Interviewer: The target is the TnpV protein from Bacillota: MENWKKLQKMYEEKTLLNHLKEIQNQAVDFIKREKVKMMKAQGLTEKIMRENPEEYQGQMNNLMATVKKMAIKEYVEA

The starting nanobody, numbered sequentially along its chain, is: EVQLVESGGGLVQPGGSLTLSCAASGFTFSVGLMAWYRQAPGKKRELVAGIVIGGGTRYMDSVKGRFTISRDNAKNSVYLQMNSLRAEDTAVYYCATYIPGSPDTDNVWGQGTLVTVSS

The two are predicted to dock like this:
Amino acid sequence: MENWKKLQKMYEEKTLLNHLKEIQNQAVDFIKREKVKMMKAQGLTEKIMRENPEEYQGQMNNLMATVKKMAIKEYVEA
Amino acid sequence: EVQLVESGGGLVQPGGSLTLSCAASGFTFSVGLMAWYRQAPGKKRELVAGIVIGGGTRYMDSVKGRFTISRDNAKNSVYLQMNSLRAEDTAVYYCATYIPGSPDTDNVWGQGTLVTVSS
């Protein structure tokens, strides 16, 4: 009886942790893909990073905020 | 280098509350998977709760409804609010993280903070 409770808890832990990692990895992978797509669509280039790093950082921050919201809606809140 | 520092442990009576904190450095905290674990005397370390990017949370059944994990990305910190504490919650509590995209074996651990629930 006690051995079965230990096994059940170990399985619960493994299942819960795997689920968390799956959600996390899916959201991160989505962010990486959408970041690249949105950078291309907005013309956010290495030239801008070199010539005007403050503008680059501001545009990147806005882009990343948008992509993170999309990932959260799609994978975390779904 | 990724570093995690737990704090907030102490002695508390059954039914009491305590908030644990974990300060993180050395990685992009806002995209990290964070978790709390605990290790009671003579027991293996066990998962308590986890939080993913954006604040999605999961809890082991033994703490569900009593504990709340949360994160503050601006402070690079994760918290564990523990309510309705029981003697069985006595343990050293550890903060842990997985690096995004890393293998399961790349966990980083803090040094732990002791919580004692006793009359």
């Amino acid at each position: 009886m006690e051995n079965w409770k230990k096994l059940q808890k170990m399985y619960e832990e493994k299942t819960l942790l795997n689920h968390l990692k799956e959600i996390q990895n899916q959201a991160v992978d989505f962010i990486k893909r959408e970041k690249v797509k949105m950078m291309k669509a907005q013309g956010l280039t290495e030239k801008i990073m070199r010539e005007n790093p403050e503008e680059y950082q501001g545009q990147m921050n806005n882009l990343m905020a948008t992509v993170k919201k999309m990932a959260i809606k799609e994978y975390v809140e779904a | 280098e990724v570093q995690l520092v737990e704090s907030g442990g102490g002695l508390v009576q059954p039914g009491g509350s305590l908030t644990l904190s974990c300060a993180a450095s050395g990685f992009t905290f806002s995209v990290g998977l964070m978790a709390w674990y605990r290790q009671a005397p003579g027991k293996k370390r066990e998962l308590v709760a986890g939080i993913v990017i954006g604040g999605g949370t999961r809890y082991m059944d033994s703490v569900k409804g009593r504990f709340t994990i949360s994160r503050d990305n601006a402070k690079n910190s994760v918290y564990l609010q523990m309510n309705s504490l029981r003697a069985e919650d006595t343990a050293v509590y550890y903060c842990a993280t997985y690096i995004p995209g890393s293998p399961d074996t790349d966990n980083v651990w803090g040094q732990g903070t002791l919580v004692t629930v006793s009359s």

Designer: Every structure and binding outcome here is a computational prediction, not a measurement.

Interviewer: Does S30→P/G54→S in the nanobody weaken or strengthen predicted binding?

Designer: It weakens it greatly, so the start remains our reference, the best design so far. S30 in CDR1 hydrogen-bonds to target K68, and G54 in CDR2 grazes target I72. The mutant has no reliable placement. Proline removes the hydroxyl, and both mutations restrict the backbone, so either could be responsible.

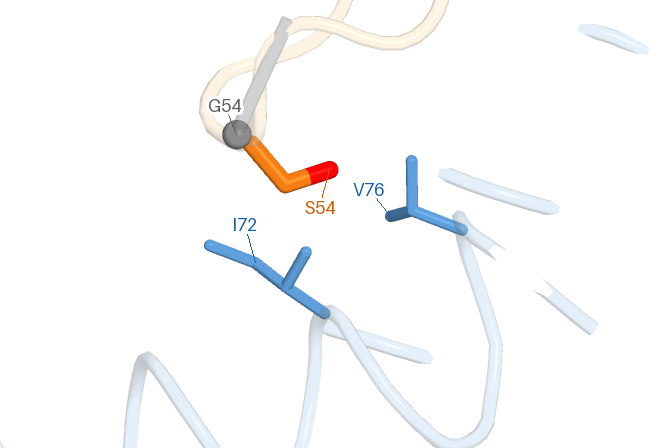
G54→S laid onto the reference pose, with the old residue gray, the new orange, and target I72 and V76 blue. The close-ups each come from a single predicted structure, whose polar contacts are dashed; the text goes by what most predictions agree on, which may be fewer bonds.

Interviewer: Is G32→T/N107→P modelled as a tighter or looser binder than the reference?

Designer: Tighter, and it becomes the reference. CDR1 position 32 only brushes target Q24 before and after, while CDR3 position 107 makes no lasting contact either way. The contacts don't explain the gain, though stiffer loops might.

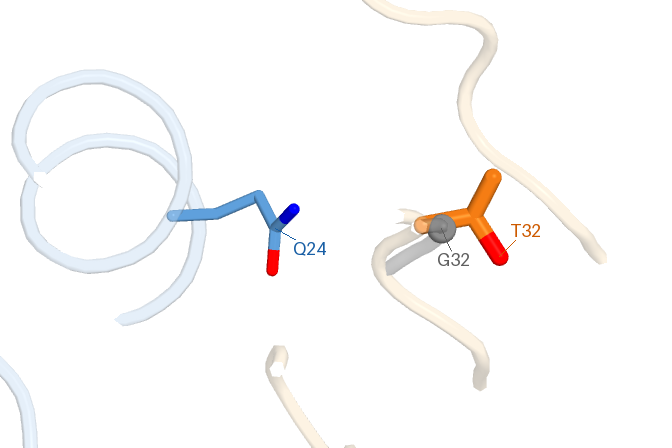
G32→T beside target Q24.

Interviewer: True or false: I53→T/Y98→Q changes predicted binding very little.

Designer: False; it deteriorates sharply. I53 in CDR2 rests against target Q24 and hydrogen-bonds to it through the backbone, while Y98 in CDR3 lies on target L17 and K21. Both replacements offer less nonpolar surface, which may be why no convincing complex emerges.

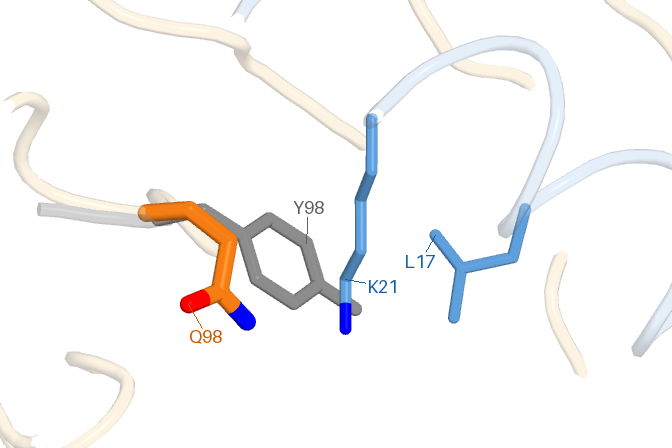
Y98→Q laid onto the reference pose, near target L17 and K21.

Interviewer: Does G50→M/I53→A sacrifice binding strength?

Designer: Yes, a great deal by prediction, leaving the docking uncertain. G50 in CDR2 just reaches target L20, so methionine may lack room there. Alanine meanwhile removes most of the side chain that leans on target Q24.

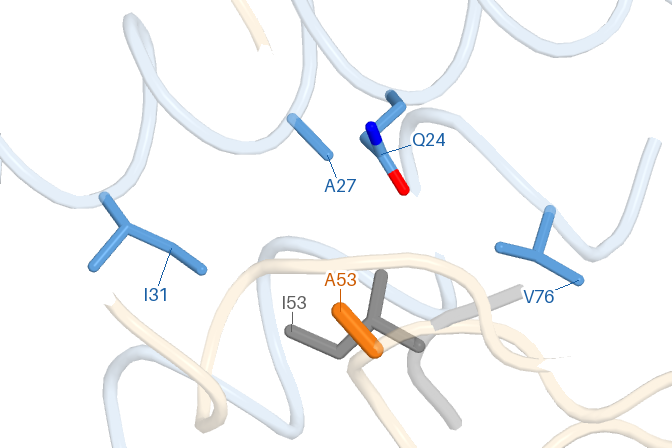
I53→A among target Q24, A27, I31 and V76.

Interviewer: Describe how S30→D/I53→L binds compared with the reference.

Designer: It is predicted to bind more tightly, and both mutations carry forward. Aspartate turns the hydrogen bond with target K68 into a salt bridge. Leucine keeps both interactions with target Q24 and adds packing against A27 and I72, perhaps because it branches farther from the backbone. Neither mutation can take sole credit.

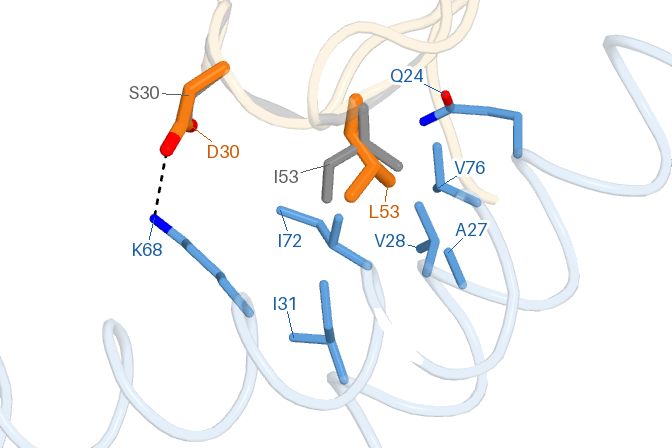
I53→L and S30→D with target residues including Q24, A27, K68 and I72.

Interviewer: Does L33→Y/L53→P outperform this reference?

Designer: No, it underperforms badly in the prediction, with no dependable pose. L33 in CDR1 nestles against target L20, K21 and Q24, where tyrosine may be too bulky. Proline at 53 gives up leucine's reach and constrains the loop.

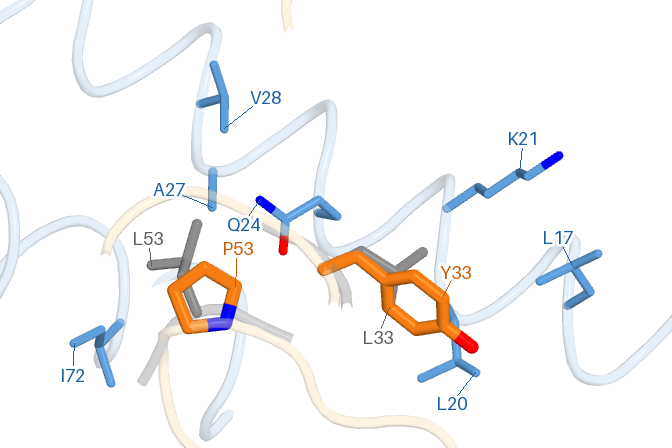
L33→Y/L53→P laid onto the reference pose, near target L20, K21, Q24, A27 and I72.

Interviewer: Does L53→Q/Y59→I strengthen or weaken binding?

Designer: It weakens computed binding. Polar glutamine loses leucine's hold on target Q24, A27 and I72, merely skimming I72 and V76. CDR2 position 59 stays at the fringe of target E12 and L16, so the lost leucine seems the likelier cause.

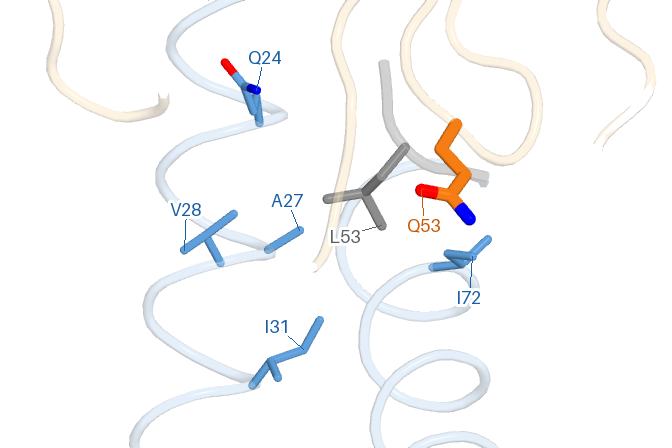
L53→Q near target Q24, A27 and I72.

Interviewer: Is T32→G/R58→T a tighter or looser binder?

Designer: Far looser by prediction, with no clear binding arrangement. R58 in CDR2 stretches across target L16, H19 and L20 and hydrogen-bonds to H19. Threonine is probably too short for that, although restoring glycine at 32 may also cost something.

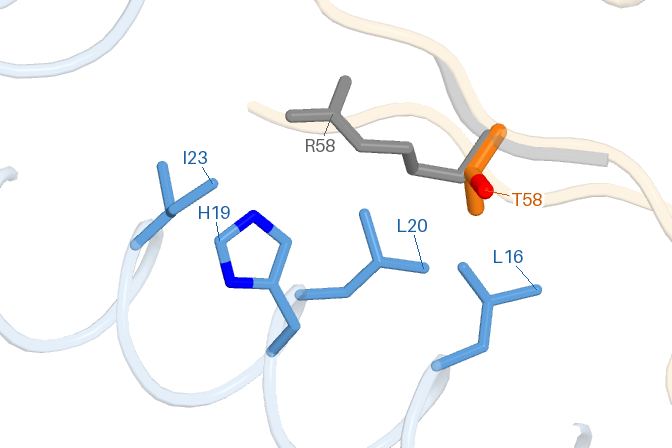
R58→T facing target L16, H19, L20 and I23.

Interviewer: True or false: L53→H/R58→M makes little difference to binding.

Designer: False; modelled binding falls steeply, and the pose is unresolved. Histidine brings a polar ring to the nonpolar patch at target A27 and I72. Methionine keeps a long chain but cannot reproduce arginine's hydrogen bonding to target H19. Both could matter.

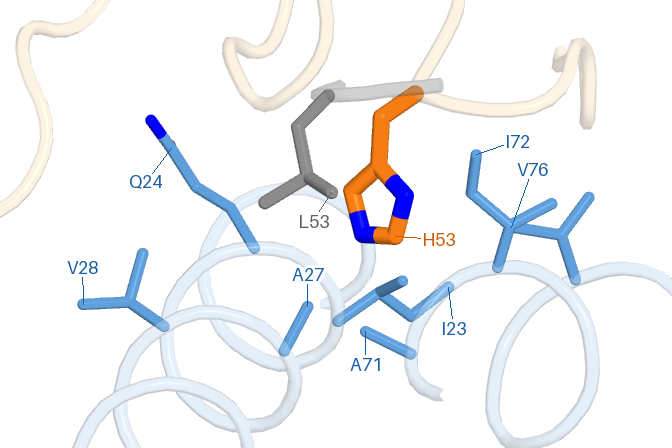
L53→H among target Q24, A27, A71 and I72.

Interviewer: Does L53→Y/P100→L cost binding strength?

Designer: Yes, the predicted loss is large. Tyrosine settles against target K68 and I72, abandoning Q24 and A27. CDR3 position 100 meets target V28 with either side chain, which suggests that the aromatic ring is the poorer fit.

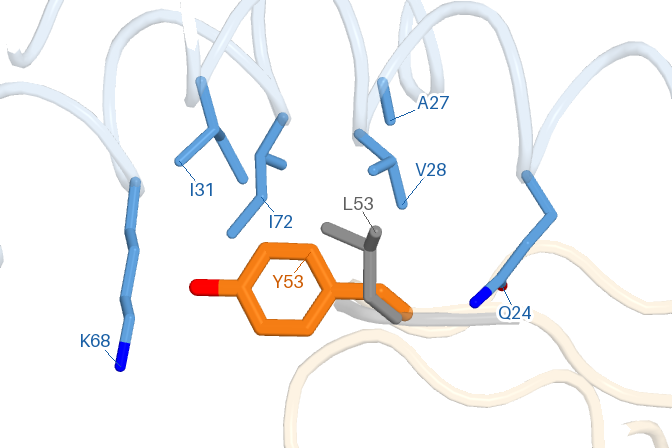
L53→Y near target Q24, A27, K68 and I72.

Interviewer: How does L33→S/L53→P bind relative to the reference?

Designer: More weakly, in the model. Serine keeps contact with target L20 and hydrogen-bonds to its backbone, but loses leucine's packing against K21 and Q24. Proline retains packing against target Q24 and A27 but loses I72 and the backbone hydrogen bond. Binder D30's salt bridge also goes, and the new contacts apparently don't compensate.

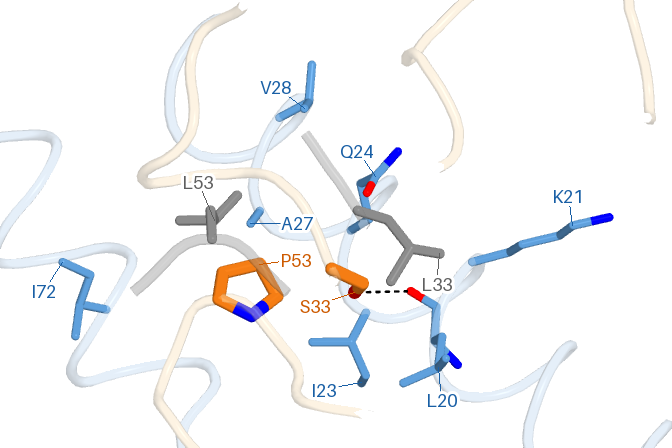
L53→P and L33→S with target L20, K21, Q24, A27 and I72.

Interviewer: Does V31→S/R58→T outperform the reference?

Designer: No, it is expected to bind far worse, and no trustworthy pose appears. V31 in CDR1 leans on target K68 while its backbone hydrogen-bonds to Q24. Serine offers less packing surface, and threonine again removes arginine's reach along the target helix.

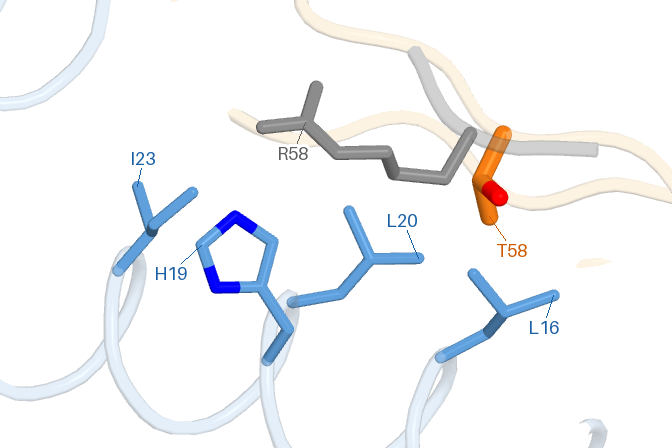
R58→T beside target L16, H19, L20 and I23.

Interviewer: Does R58→Y/D104→Y weaken or strengthen binding?

Designer: It greatly weakens predicted binding. Y58 covers target L16, H19 and L20 and adds I23, but loses the hydrogen bond to H19. CDR3 position 104 has no stable contact in either the reference or the mutant. Packing alone may therefore be insufficient at 58.

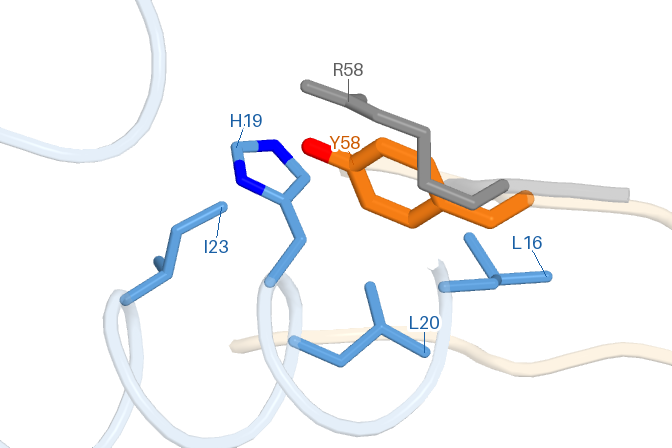
R58→Y against target L16, H19, L20 and I23.

Interviewer: Is R58→T/Y98→I tighter or looser than the reference?

Designer: Much looser, as computed, with no settled placement. The mutations shorten two side chains gripping one target helix, R58 at target L16, H19 and L20, and Y98 at target L17 and K21. Their effects can't be separated.

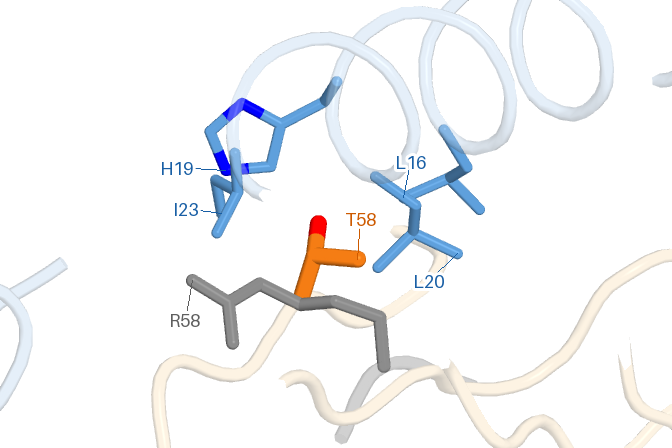
R58→T alongside target L16, H19, L20 and I23.

Interviewer: True or false: L53→P/G56→A leaves binding about the same.

Designer: False; predicted binding deteriorates severely. Proline only grazes target I72 and V76, and binder D30 loses its salt bridge to target K68. At CDR2 position 56, already close to target V76, alanine adds just a glancing contact with A78.

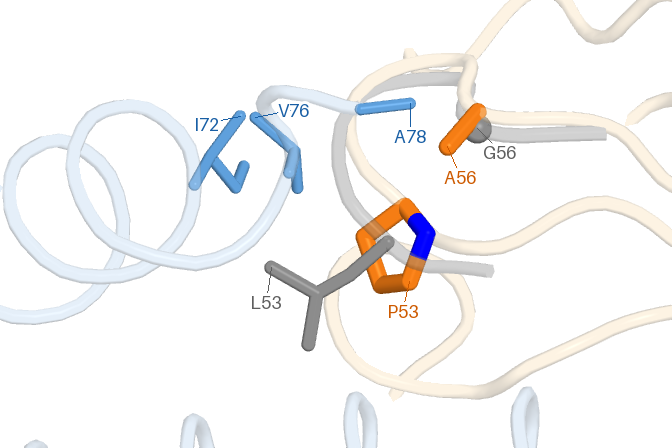
L53→P/G56→A near target I72, V76 and A78, with the reference laid onto the new pose.

Interviewer: Does T32→A/L53→P sacrifice strength?

Designer: Yes, heavily in the model. Position 32 still brushes target Q24, but proline makes no persistent contact, and neighbouring binder V52 lets go of target V76. This suggests a loosened CDR2 grip.

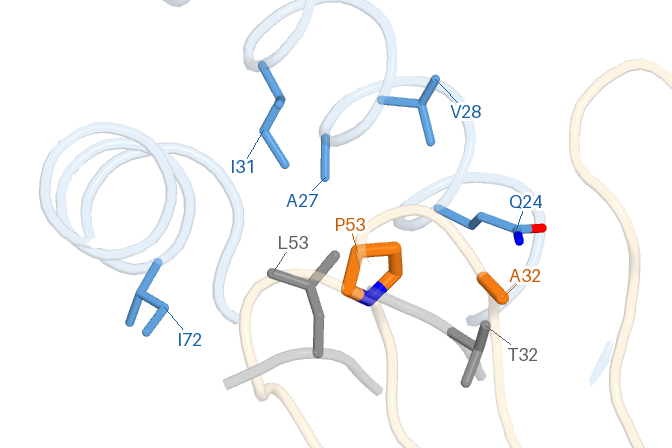
L53→P and T32→A near target Q24, A27 and I72.

Interviewer: Describe how L33→M/L53→K compares with the reference.

Designer: It is predicted to bind far more weakly, without a credible pose. Methionine substitutes a more flexible chain for the leucine on target L20, K21 and Q24. Lysine brings a charge toward nonpolar target A27 and I72, a plausible penalty.

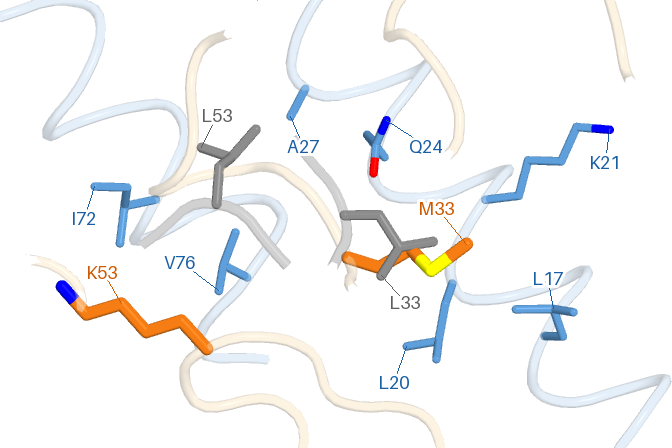
L33→M/L53→K among target L20, K21, Q24, A27 and I72.

Interviewer: Does L53→I/G56→D outperform the reference?

Designer: No, its computed binding is worse. Isoleucine keeps target A27 and I72 but loses Q24. Aspartate sits at the edge of target H19, L20 and I23, largely nonpolar surroundings that may not suit its charge.

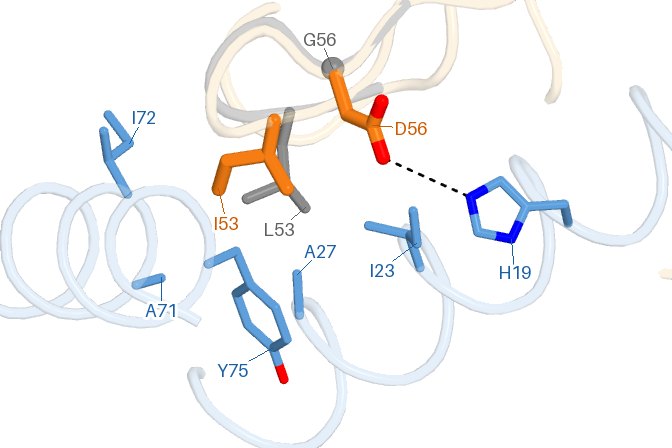
L53→I/G56→D near target H19, I23, A27 and I72, with the reference laid onto the new pose.

Interviewer: Does D30→S/V52→T weaken or strengthen binding?

Designer: It strengthens predicted binding and becomes the reference. Serine gives up the salt bridge to target K68 and just skims I72. In CDR2, threonine keeps valine's contact with target I23 but loses L20 and V76. These losses don't explain the gain, but shifts elsewhere might: binder T28 now meets target K68, binder V31 meets target I31, and the backbone of binder L33 bonds to target Q24 in place of V31 and L53.

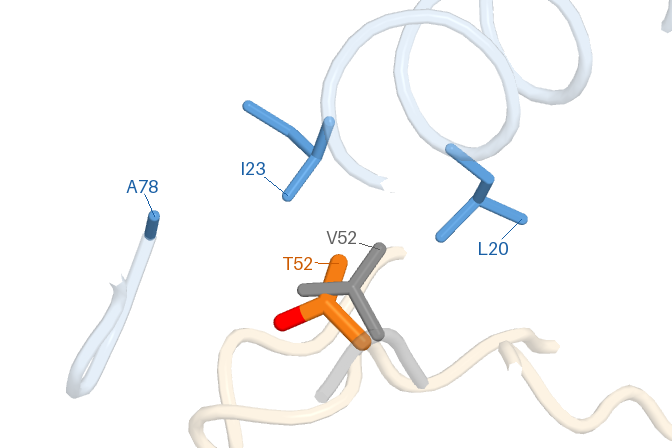
V52→T near target L20, I23 and A78, with the previous reference laid onto the new pose.

Interviewer: Which design is best overall?

Designer: That one, which carries G32→T/V52→T/I53→L/N107→P and is predicted to bind far better than the start: EVQLVESGGGLVQPGGSLTLSCAASGFTFSVTLMAWYRQAPGKKRELVAGITLGGGTRYMDSVKGRFTISRDNAKNSVYLQMNSLRAEDTAVYYCATYIPGSPDTDPVWGQGTLVTVSS

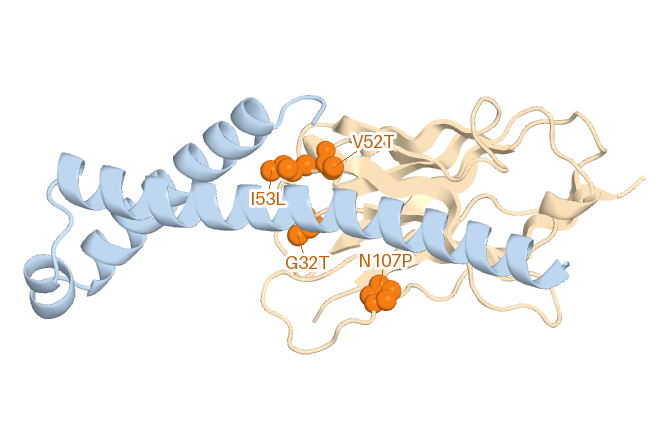
The final complex, with the target pale blue, the binder pale orange and side chains differing from the start as orange spheres.

Interviewer: What does this target want from a binder?

Designer: The predictions favor nonpolar packing along its helices, secured by hydrogen bonds. Leucine suits binder position 53, finally lying against target A27, A71, I72 and Y75, and position 33, against target L20, K21 and Q24. Arginine at 58 supplies both length and a polar tip, covering target L16 and L20 and now bonding to the backbone of A78. Aromatic Y98 covers target L17 and K21, and its backbone joins that of L33 in bonding to target Q24.

The framework contributes too, though these residues are never varied: binder E46 pairs with target K9, while binder L47, M60 and D61 cover the target stretch from K9 to L16. Threonines at binder 32 and 52 and proline at 107 are favored only as parts of paired mutations, and a salt bridge from position 30 appears dispensable.

The predictions disfavor proline, alanine, and polar, charged or aromatic residues at binder 53, along with every tested replacement of L33, R58 or Y98. Since all mutations come in pairs, the recurring losses at 53 and 58 are the firmest guide.